The target was a BolA-like protein from the budding yeasts of the order Saccharomycetales, and the binder was a nanobody of 121 residues. All structures and outcomes described here were computational predictions, and none came from an experiment.

Target sequence: MWKIAIRRYTTLGLDPAEKHIYDKLQKALDPKSLFVKDVSGGCGSMYAINIESKAFNGINVVKQHRLVNSILKDEISKWHGLQLVTKPVKD

Starting nanobody: EVQLVESGGGLVQAGGFLRLSCELRGSDFGLKAVAWFRQAPGKEREFVAGMSIYTEYAEFVKGRFTISRDNAKSTVYLQMSSLKPEDTAIYFCARARILTLRLSISEMDYWGRGTQVTVSS

Backbone model:
């Protein structure tokens, strides 16, 4: 049970590209939880992002992803892939 | 801390125009969810126009008002034209703490004190 708990990431221990992405999302969406990882073995071409934010409340997943994509438009245009999970904040 | 200061209100004849300004102080303007609301005497505060990743207008003002922003000046504008007596209200600038697509009153975290717009017939 504890092993499935989402590990909270901070800017400590992120590489510079991960930190850049993390900081942009933190500033724009003030997420309750945020995970950013380069999943391309350090090549910077594929990322996994999990993000929980009140900004996602009351809108569908397509619109939730549009918010993230608009914030990261320039970065995503350079990536091979993105694994994106967005989650509204339960009250 | 965040402070919103509206200006540009006043008395104008029907068919006239005004430009309202809202200066956002002490905040990161890059959060990008800003909106104008208005409140006429005896009525509830209502959405007029807003900007997030899209620009939105209330149906009643579409075509007559234009919202815009100047990021260098941390200022949001409402250009109002073809004003009607029904547009008489206190106009409020508002901003959300985060980027949001929902521009309702409940999503706004910071409010200005408002500026009076009076349109005479």

The site on the target comprised the helical residues Lys24, Lys27, Ala28, Leu29, Lys54, Ala55, Lys63, Arg66, Leu67, Ser70 and Ile71, with Asp30, Asn57 and Ile59 in loops. It thus mixed hydrophobic side chains with mostly positive charges. Both chains were numbered sequentially, without an antibody numbering scheme.

The starting nanobody reached this site with all three binding loops: Asp28 in CDR1 formed a salt bridge with target Lys27, Ile53 and Tyr54 in CDR2 met target Arg66, and CDR3 supplied Arg97, Ile98, Leu99, Leu101 and Arg102. Each mutant was made from, and compared with, the best design so far, termed the working design.

For the first mutant, leucine 31 to phenylalanine in CDR1, the predicted strength of binding persisted. The leucine had made no steady contact, whereas the ring lay against target Lys24, Ala28 and Ile71. The extra packing brought no evident benefit, and leucine was retained.

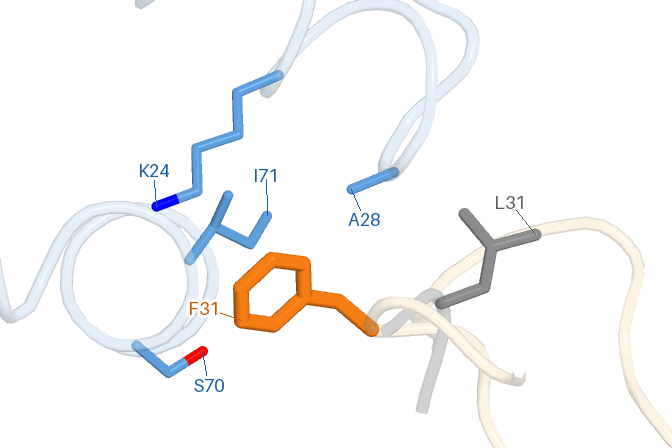
Leucine 31 to phenylalanine near target Lys24, Ala28 and Ile71, with the old binder laid onto the new pose (old side chain gray, new orange, target residues blue). In every panel, a dashed line is a polar contact in that particular model; the discussion ignores those that don't recur across predictions.

Leucine 31 to serine with leucine 99 to isoleucine showed a large loss in predicted affinity. Leu99 had packed against target Leu67 and Ile71 while its backbone hydrogen-bonded to that of target Ala28. The mutant could not be placed reliably on the target. Isoleucine branches close to the backbone and may have disturbed this arrangement, although the serine could also have contributed.

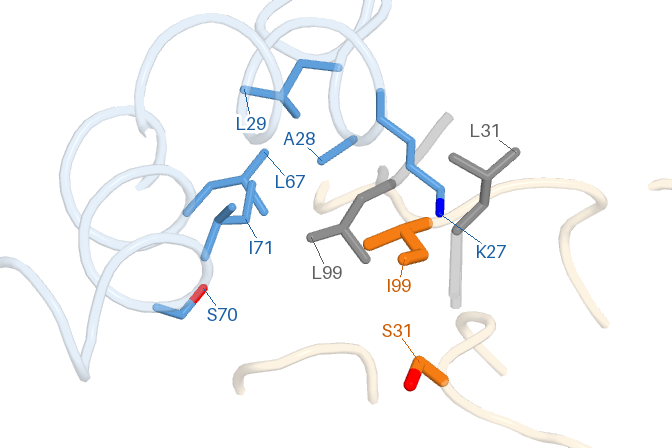
Leucine 99 to isoleucine and leucine 31 to serine, with target Lys27, Ala28, Leu67 and Ile71.

According to the structural model, isoleucine 98 to leucine decreased binding. The isoleucine had rested on target Leu29, Asp30 and Ala55, and its replacement left the binding geometry uncertain. Since the two residues are isomers, shape appeared to matter here beyond hydrophobicity.

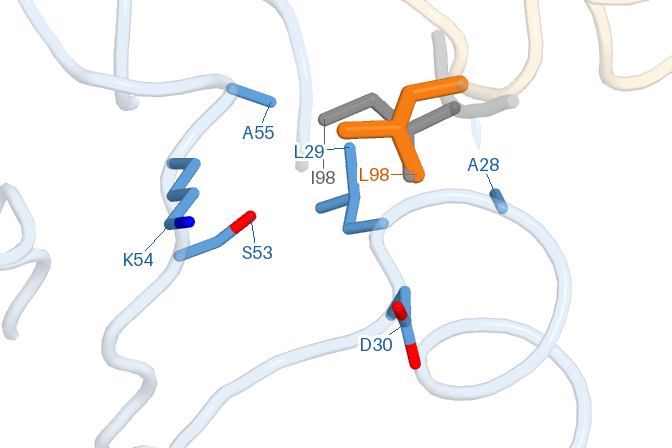
Isoleucine 98 to leucine beside target Leu29, Asp30 and Ala55.

In terms of predicted binding, arginine 102 to glutamate was a step backward from the working design. The arginine had hydrogen-bonded to the backbone of target Lys54 and Asn57, and no dependable complex emerged without it. A carboxylate cannot donate hydrogen bonds to backbone carbonyls, which probably explained the loss.

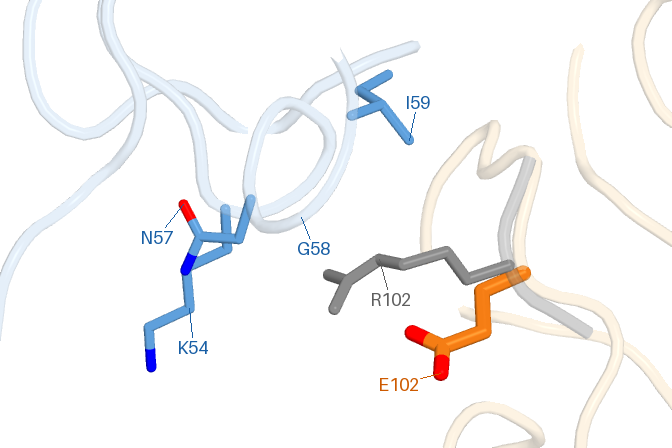
Arginine 102 to glutamate near target Lys54 and Asn57.

The verdict on arginine 97 to glutamate was that binding was likely much worse. Arg97 had lain against target Asp30 and formed a salt bridge with it. The reversal presumably turned attraction into repulsion, and the mutant had no well-defined position on the target.

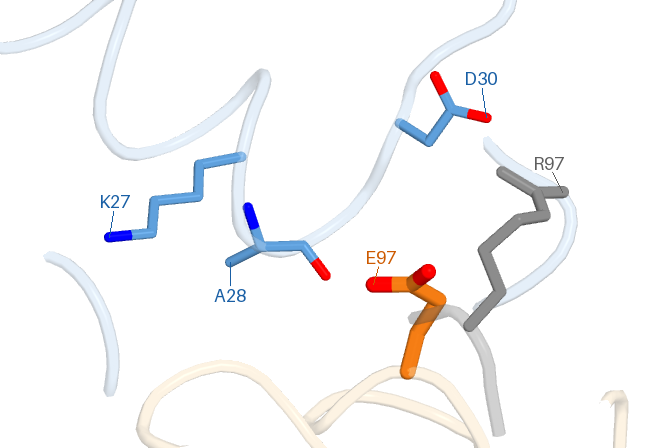
Arginine 97 to glutamate near target Asp30, with the mutant laid onto the earlier design's pose.

With tyrosine 54 changed to glycine, the computed strength of binding held roughly steady. The tyrosine's hydrogen bond to target Arg66 disappeared, and glycine put nothing in its place, suggesting that the bond had contributed little. The working design stayed as it was.

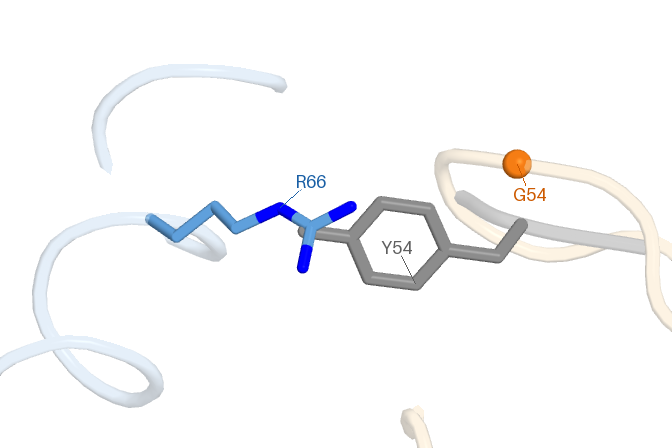
Tyrosine 54 to glycine opposite target Arg66.

Leucine 99 to asparagine, assessed against the target, gave a predicted loss in affinity. Asparagine is close to leucine in size, but its polar amide was probably a poor partner for target Leu67 and Ile71. The mutant's placement was too uncertain to show whether the backbone bond to target Ala28 survived.

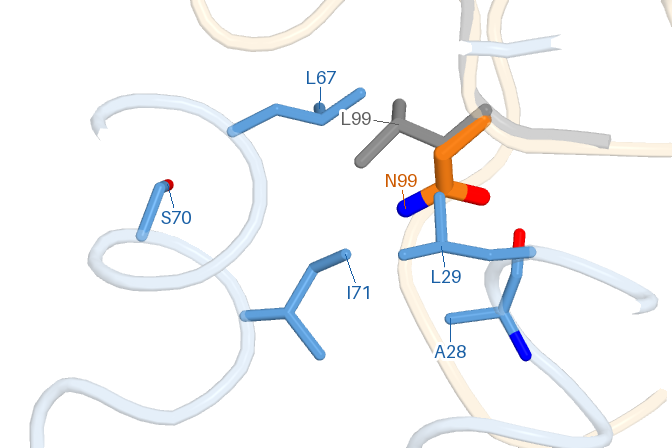
Leucine 99 to asparagine near target Ala28, Leu67 and Ile71.

In the model, leucine 31 to glutamate together with leucine 101 to serine sharply decreased binding. Leu101 had packed against target Ile59, Lys63 and Leu67, and the mutant yielded no trustworthy complex. A small polar serine would leave that surface uncovered, though its effect could not be separated from the glutamate's.

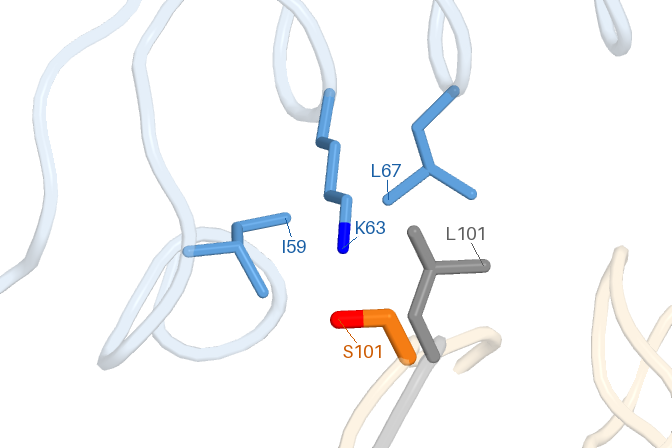
Leucine 101 to serine beside target Ile59, Lys63 and Leu67.

Leucine 101 to tyrosine alone was a long step backward in predicted binding. No convincing pose remained to replace the leucine's contacts with target Ile59, Lys63 and Leu67. The position seemed to need a compact aliphatic side chain, for which a long, flat, hydroxyl-bearing ring was a poor substitute.

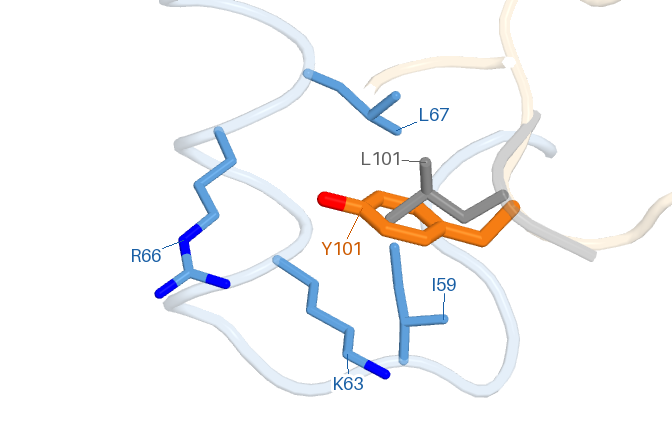
Leucine 101 to tyrosine among target Ile59, Lys63, Arg66 and Leu67.

For isoleucine 53 to phenylalanine with leucine 101 to tryptophan, the expectation was much worse binding. Ile53 had leaned on target Arg66, next to the Leu67 contacted by binder Leu101. Two large rings may have crowded this stretch of helix, but the complex was poorly defined and neither could be singled out.

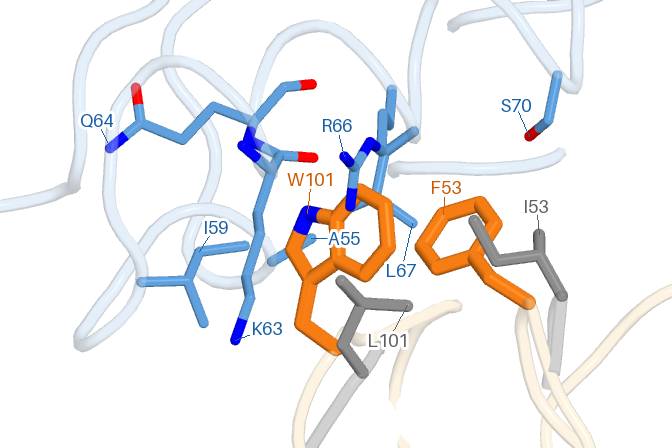
Isoleucine 53 to phenylalanine and leucine 101 to tryptophan near target Ile59, Lys63, Arg66 and Leu67, with the mutant laid onto the earlier design's pose.

When isoleucine 53 to glutamate was paired with arginine 102 to histidine, predicted binding shrank greatly. Glutamate could in principle have paired with target Arg66, but no reliable pose supported this. Histidine may have been too short to reach the backbone of target Lys54 and Asn57, although neither mutation was tested alone.

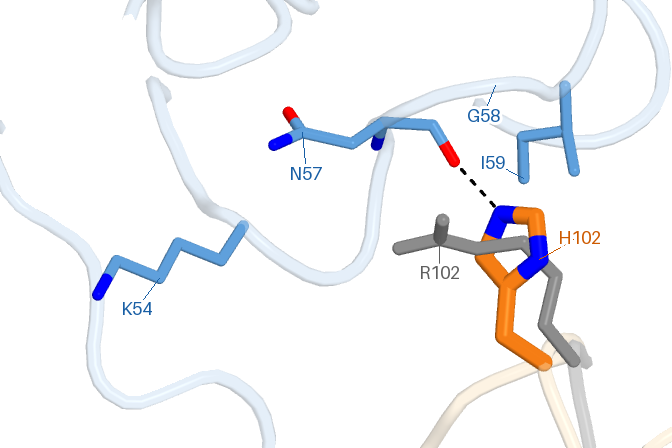
Arginine 102 to histidine near target Lys54 and Asn57.

The mutant combining isoleucine 53 to proline and isoleucine 98 to leucine showed a large computed loss in affinity, and its position on the target was unresolved. Leu98 alone had been less damaging. Proline therefore seemed to add a penalty, perhaps by constraining the CDR2 backbone facing target Arg66.

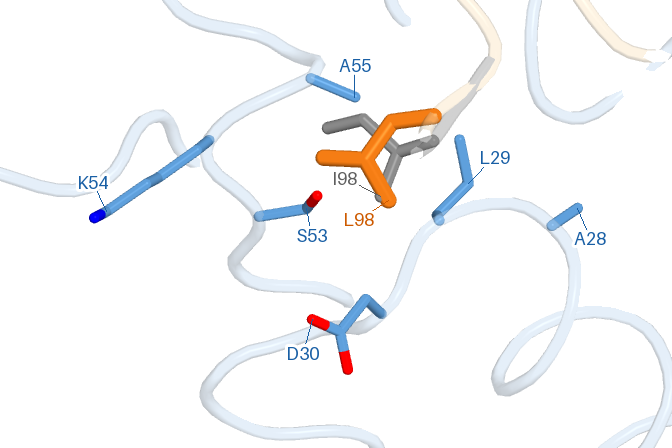
Isoleucine 98 to leucine near target Ala28, Leu29, Asp30 and Ala55.

According to the model, leucine 31 to glutamate with leucine 101 to tyrosine decreased binding. The leucine that had covered target Ile59 and Leu67 was again missing, and the pose was again uncertain. The loss was milder than with Tyr101 alone, so Glu31 may have compensated in part near the target's lysines, but no contact confirmed this.

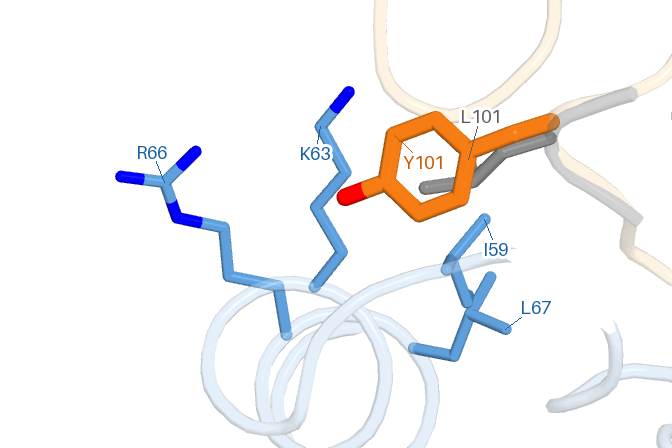
Leucine 101 to tyrosine facing target Ile59, Lys63 and Leu67.

In predicted binding, leucine 99 to isoleucine with arginine 102 to glutamate fell far behind the working design. The mutations altered both CDR3 residues that had bonded to the target backbone, and no credible complex formed. The loss exceeded that from Glu102 alone, consistent with isoleucine fitting poorly against target Leu67 and Ile71.

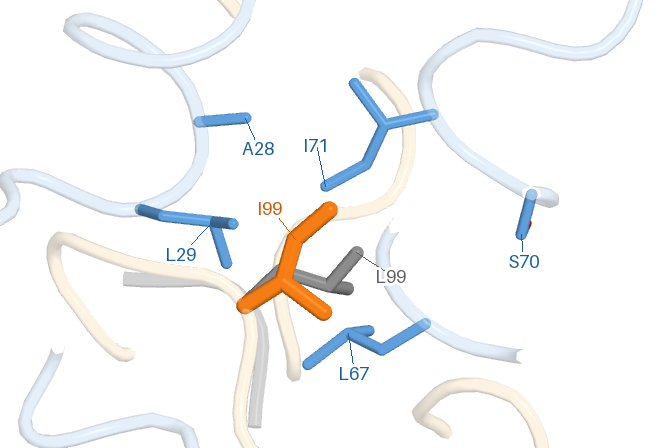
Leucine 99 to isoleucine beside target Ala28, Leu67 and Ile71.

The verdict on isoleucine 53 to aspartate with tyrosine 54 to glutamine was likely better binding. Where isoleucine had only packed against target Arg66, aspartate formed a salt bridge with it and also contacted target Leu67. Glutamine merely grazed the arginine to which tyrosine had hydrogen-bonded. The charge pair was a plausible source of the gain, though the two mutations were not separated. Both entered the working design.

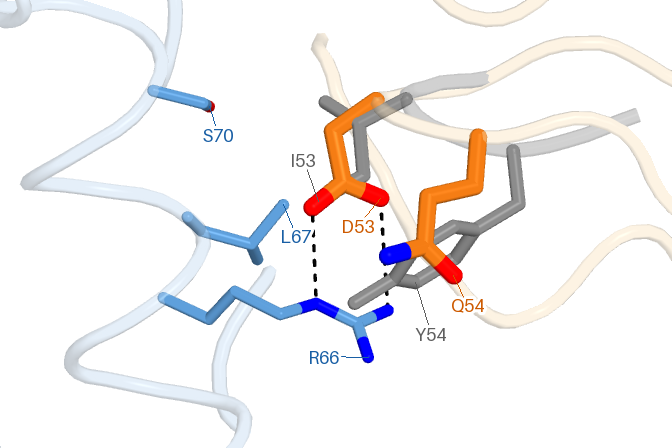
Isoleucine 53 to aspartate and tyrosine 54 to glutamine beside target Arg66 and Leu67.

For glycine 30 to tyrosine in CDR1, the predicted strength of binding grew. The glycine had made no steady contact, and the tyrosine only brushed target Lys24 and Lys27. However, binder Leu31 now packed against target Lys24 and Ala28, and binder Lys32 hydrogen-bonded to the backbone of target Lys27. Replacing the flexible glycine may have settled the loop against the helix. The mutation was kept.

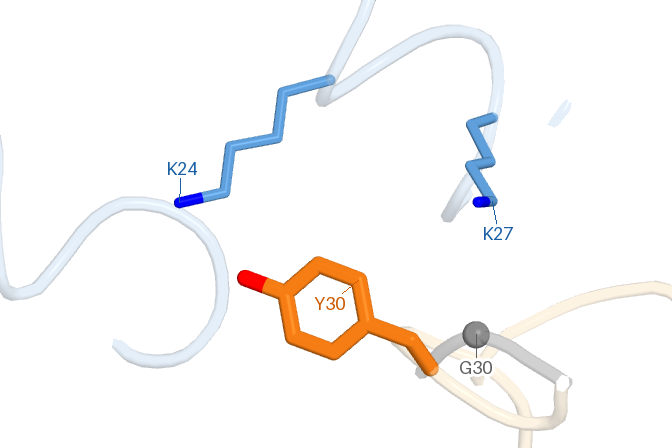
Glycine 30 to tyrosine near target Lys24 and Lys27.

Aspartate 109 to valine in CDR3 gave a computed gain in affinity and was carried forward. Neither residue made steady contact with the target, although binder Tyr30 now packed against target Lys27. The contacts did not explain how the mutation acted, and an indirect effect on loop conformation was only a possibility.

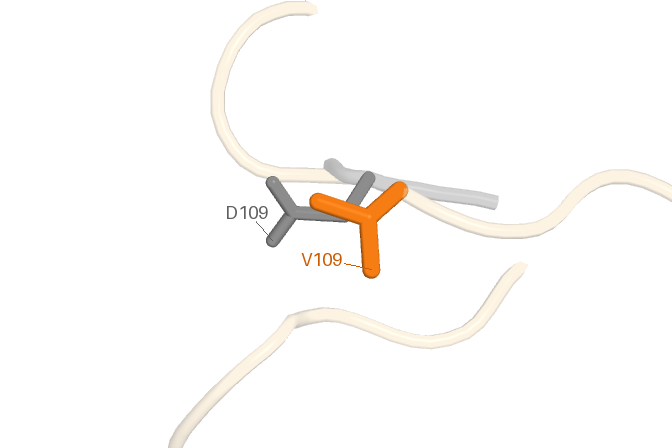
Aspartate 109 to valine, with no target residue close enough to be drawn.

In the structural model, arginine 102 to aspartate decreased binding. The hydrogen bonds to the backbone of target Lys54 and Asn57 vanished, and binder Tyr30 and Lys32 also stopped packing against target Lys27. As with glutamate, the loss of a long hydrogen-bond donor seemed responsible, with effects extending across the interface.

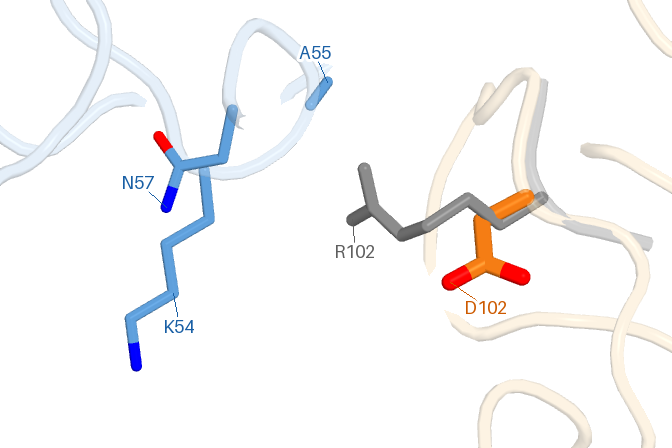
Arginine 102 to aspartate near target Lys54, Ala55 and Asn57.

In terms of predicted binding, glutamine 54 to tyrosine was a major step backward. The glutamine had by then come to rest against target Arg66, and the mutant could not be positioned with confidence. Tyrosine had been tolerated in the starting design, so it may have conflicted with Asp53 or the other retained mutations, although the contacts did not reveal how.

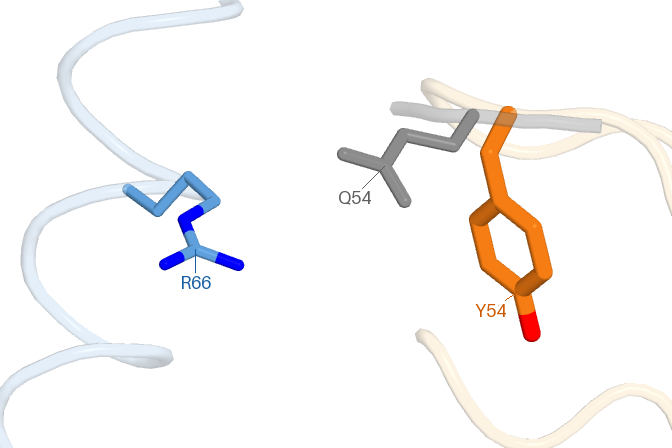
Glutamine 54 to tyrosine opposite target Arg66.

The best design overall carried four mutations: glycine 30 to tyrosine, isoleucine 53 to aspartate, tyrosine 54 to glutamine and aspartate 109 to valine. It was predicted to bind far better than the starting nanobody, with a confidently modelled interface.

Final nanobody: EVQLVESGGGLVQAGGFLRLSCELRGSDFYLKAVAWFRQAPGKEREFVAGMSDQTEYAEFVKGRFTISRDNAKSTVYLQMSSLKPEDTAIYFCARARILTLRLSISEMVYWGRGTQVTVSS

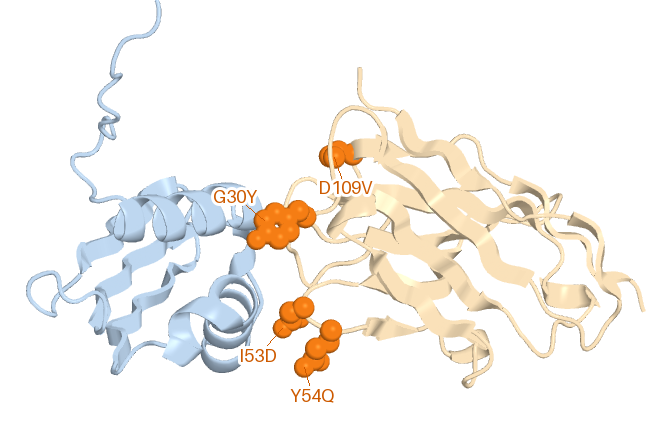
The whole final complex, with the target pale blue, the binder pale orange and the side chains that differ from the start as orange spheres.

Taken together, the predictions favored a binder that kept a closely fitted hydrophobic center in CDR3: Ile98 against target Leu29 and Ala55, Leu99 against target Leu67 and Ile71, and Leu101 against target Ile59, Lys63 and Leu67. On either side, they favored Arg97 to pair with target Asp30 and Arg102 to bond to the backbone of target Lys54 and Asn57. At the basic edges, the preferred design set Asp53 and Gln54 against target Arg66, and Asp28, Tyr30, Leu31 and Lys32 along the helix bearing target Lys27, with valine at 109 away from the interface. The predictions argued against acidic residues at binder positions 97 and 102, leucine at 98, isoleucine or asparagine at 99, aromatic rings at 101, and tyrosine at 54 once the other mutations were in place.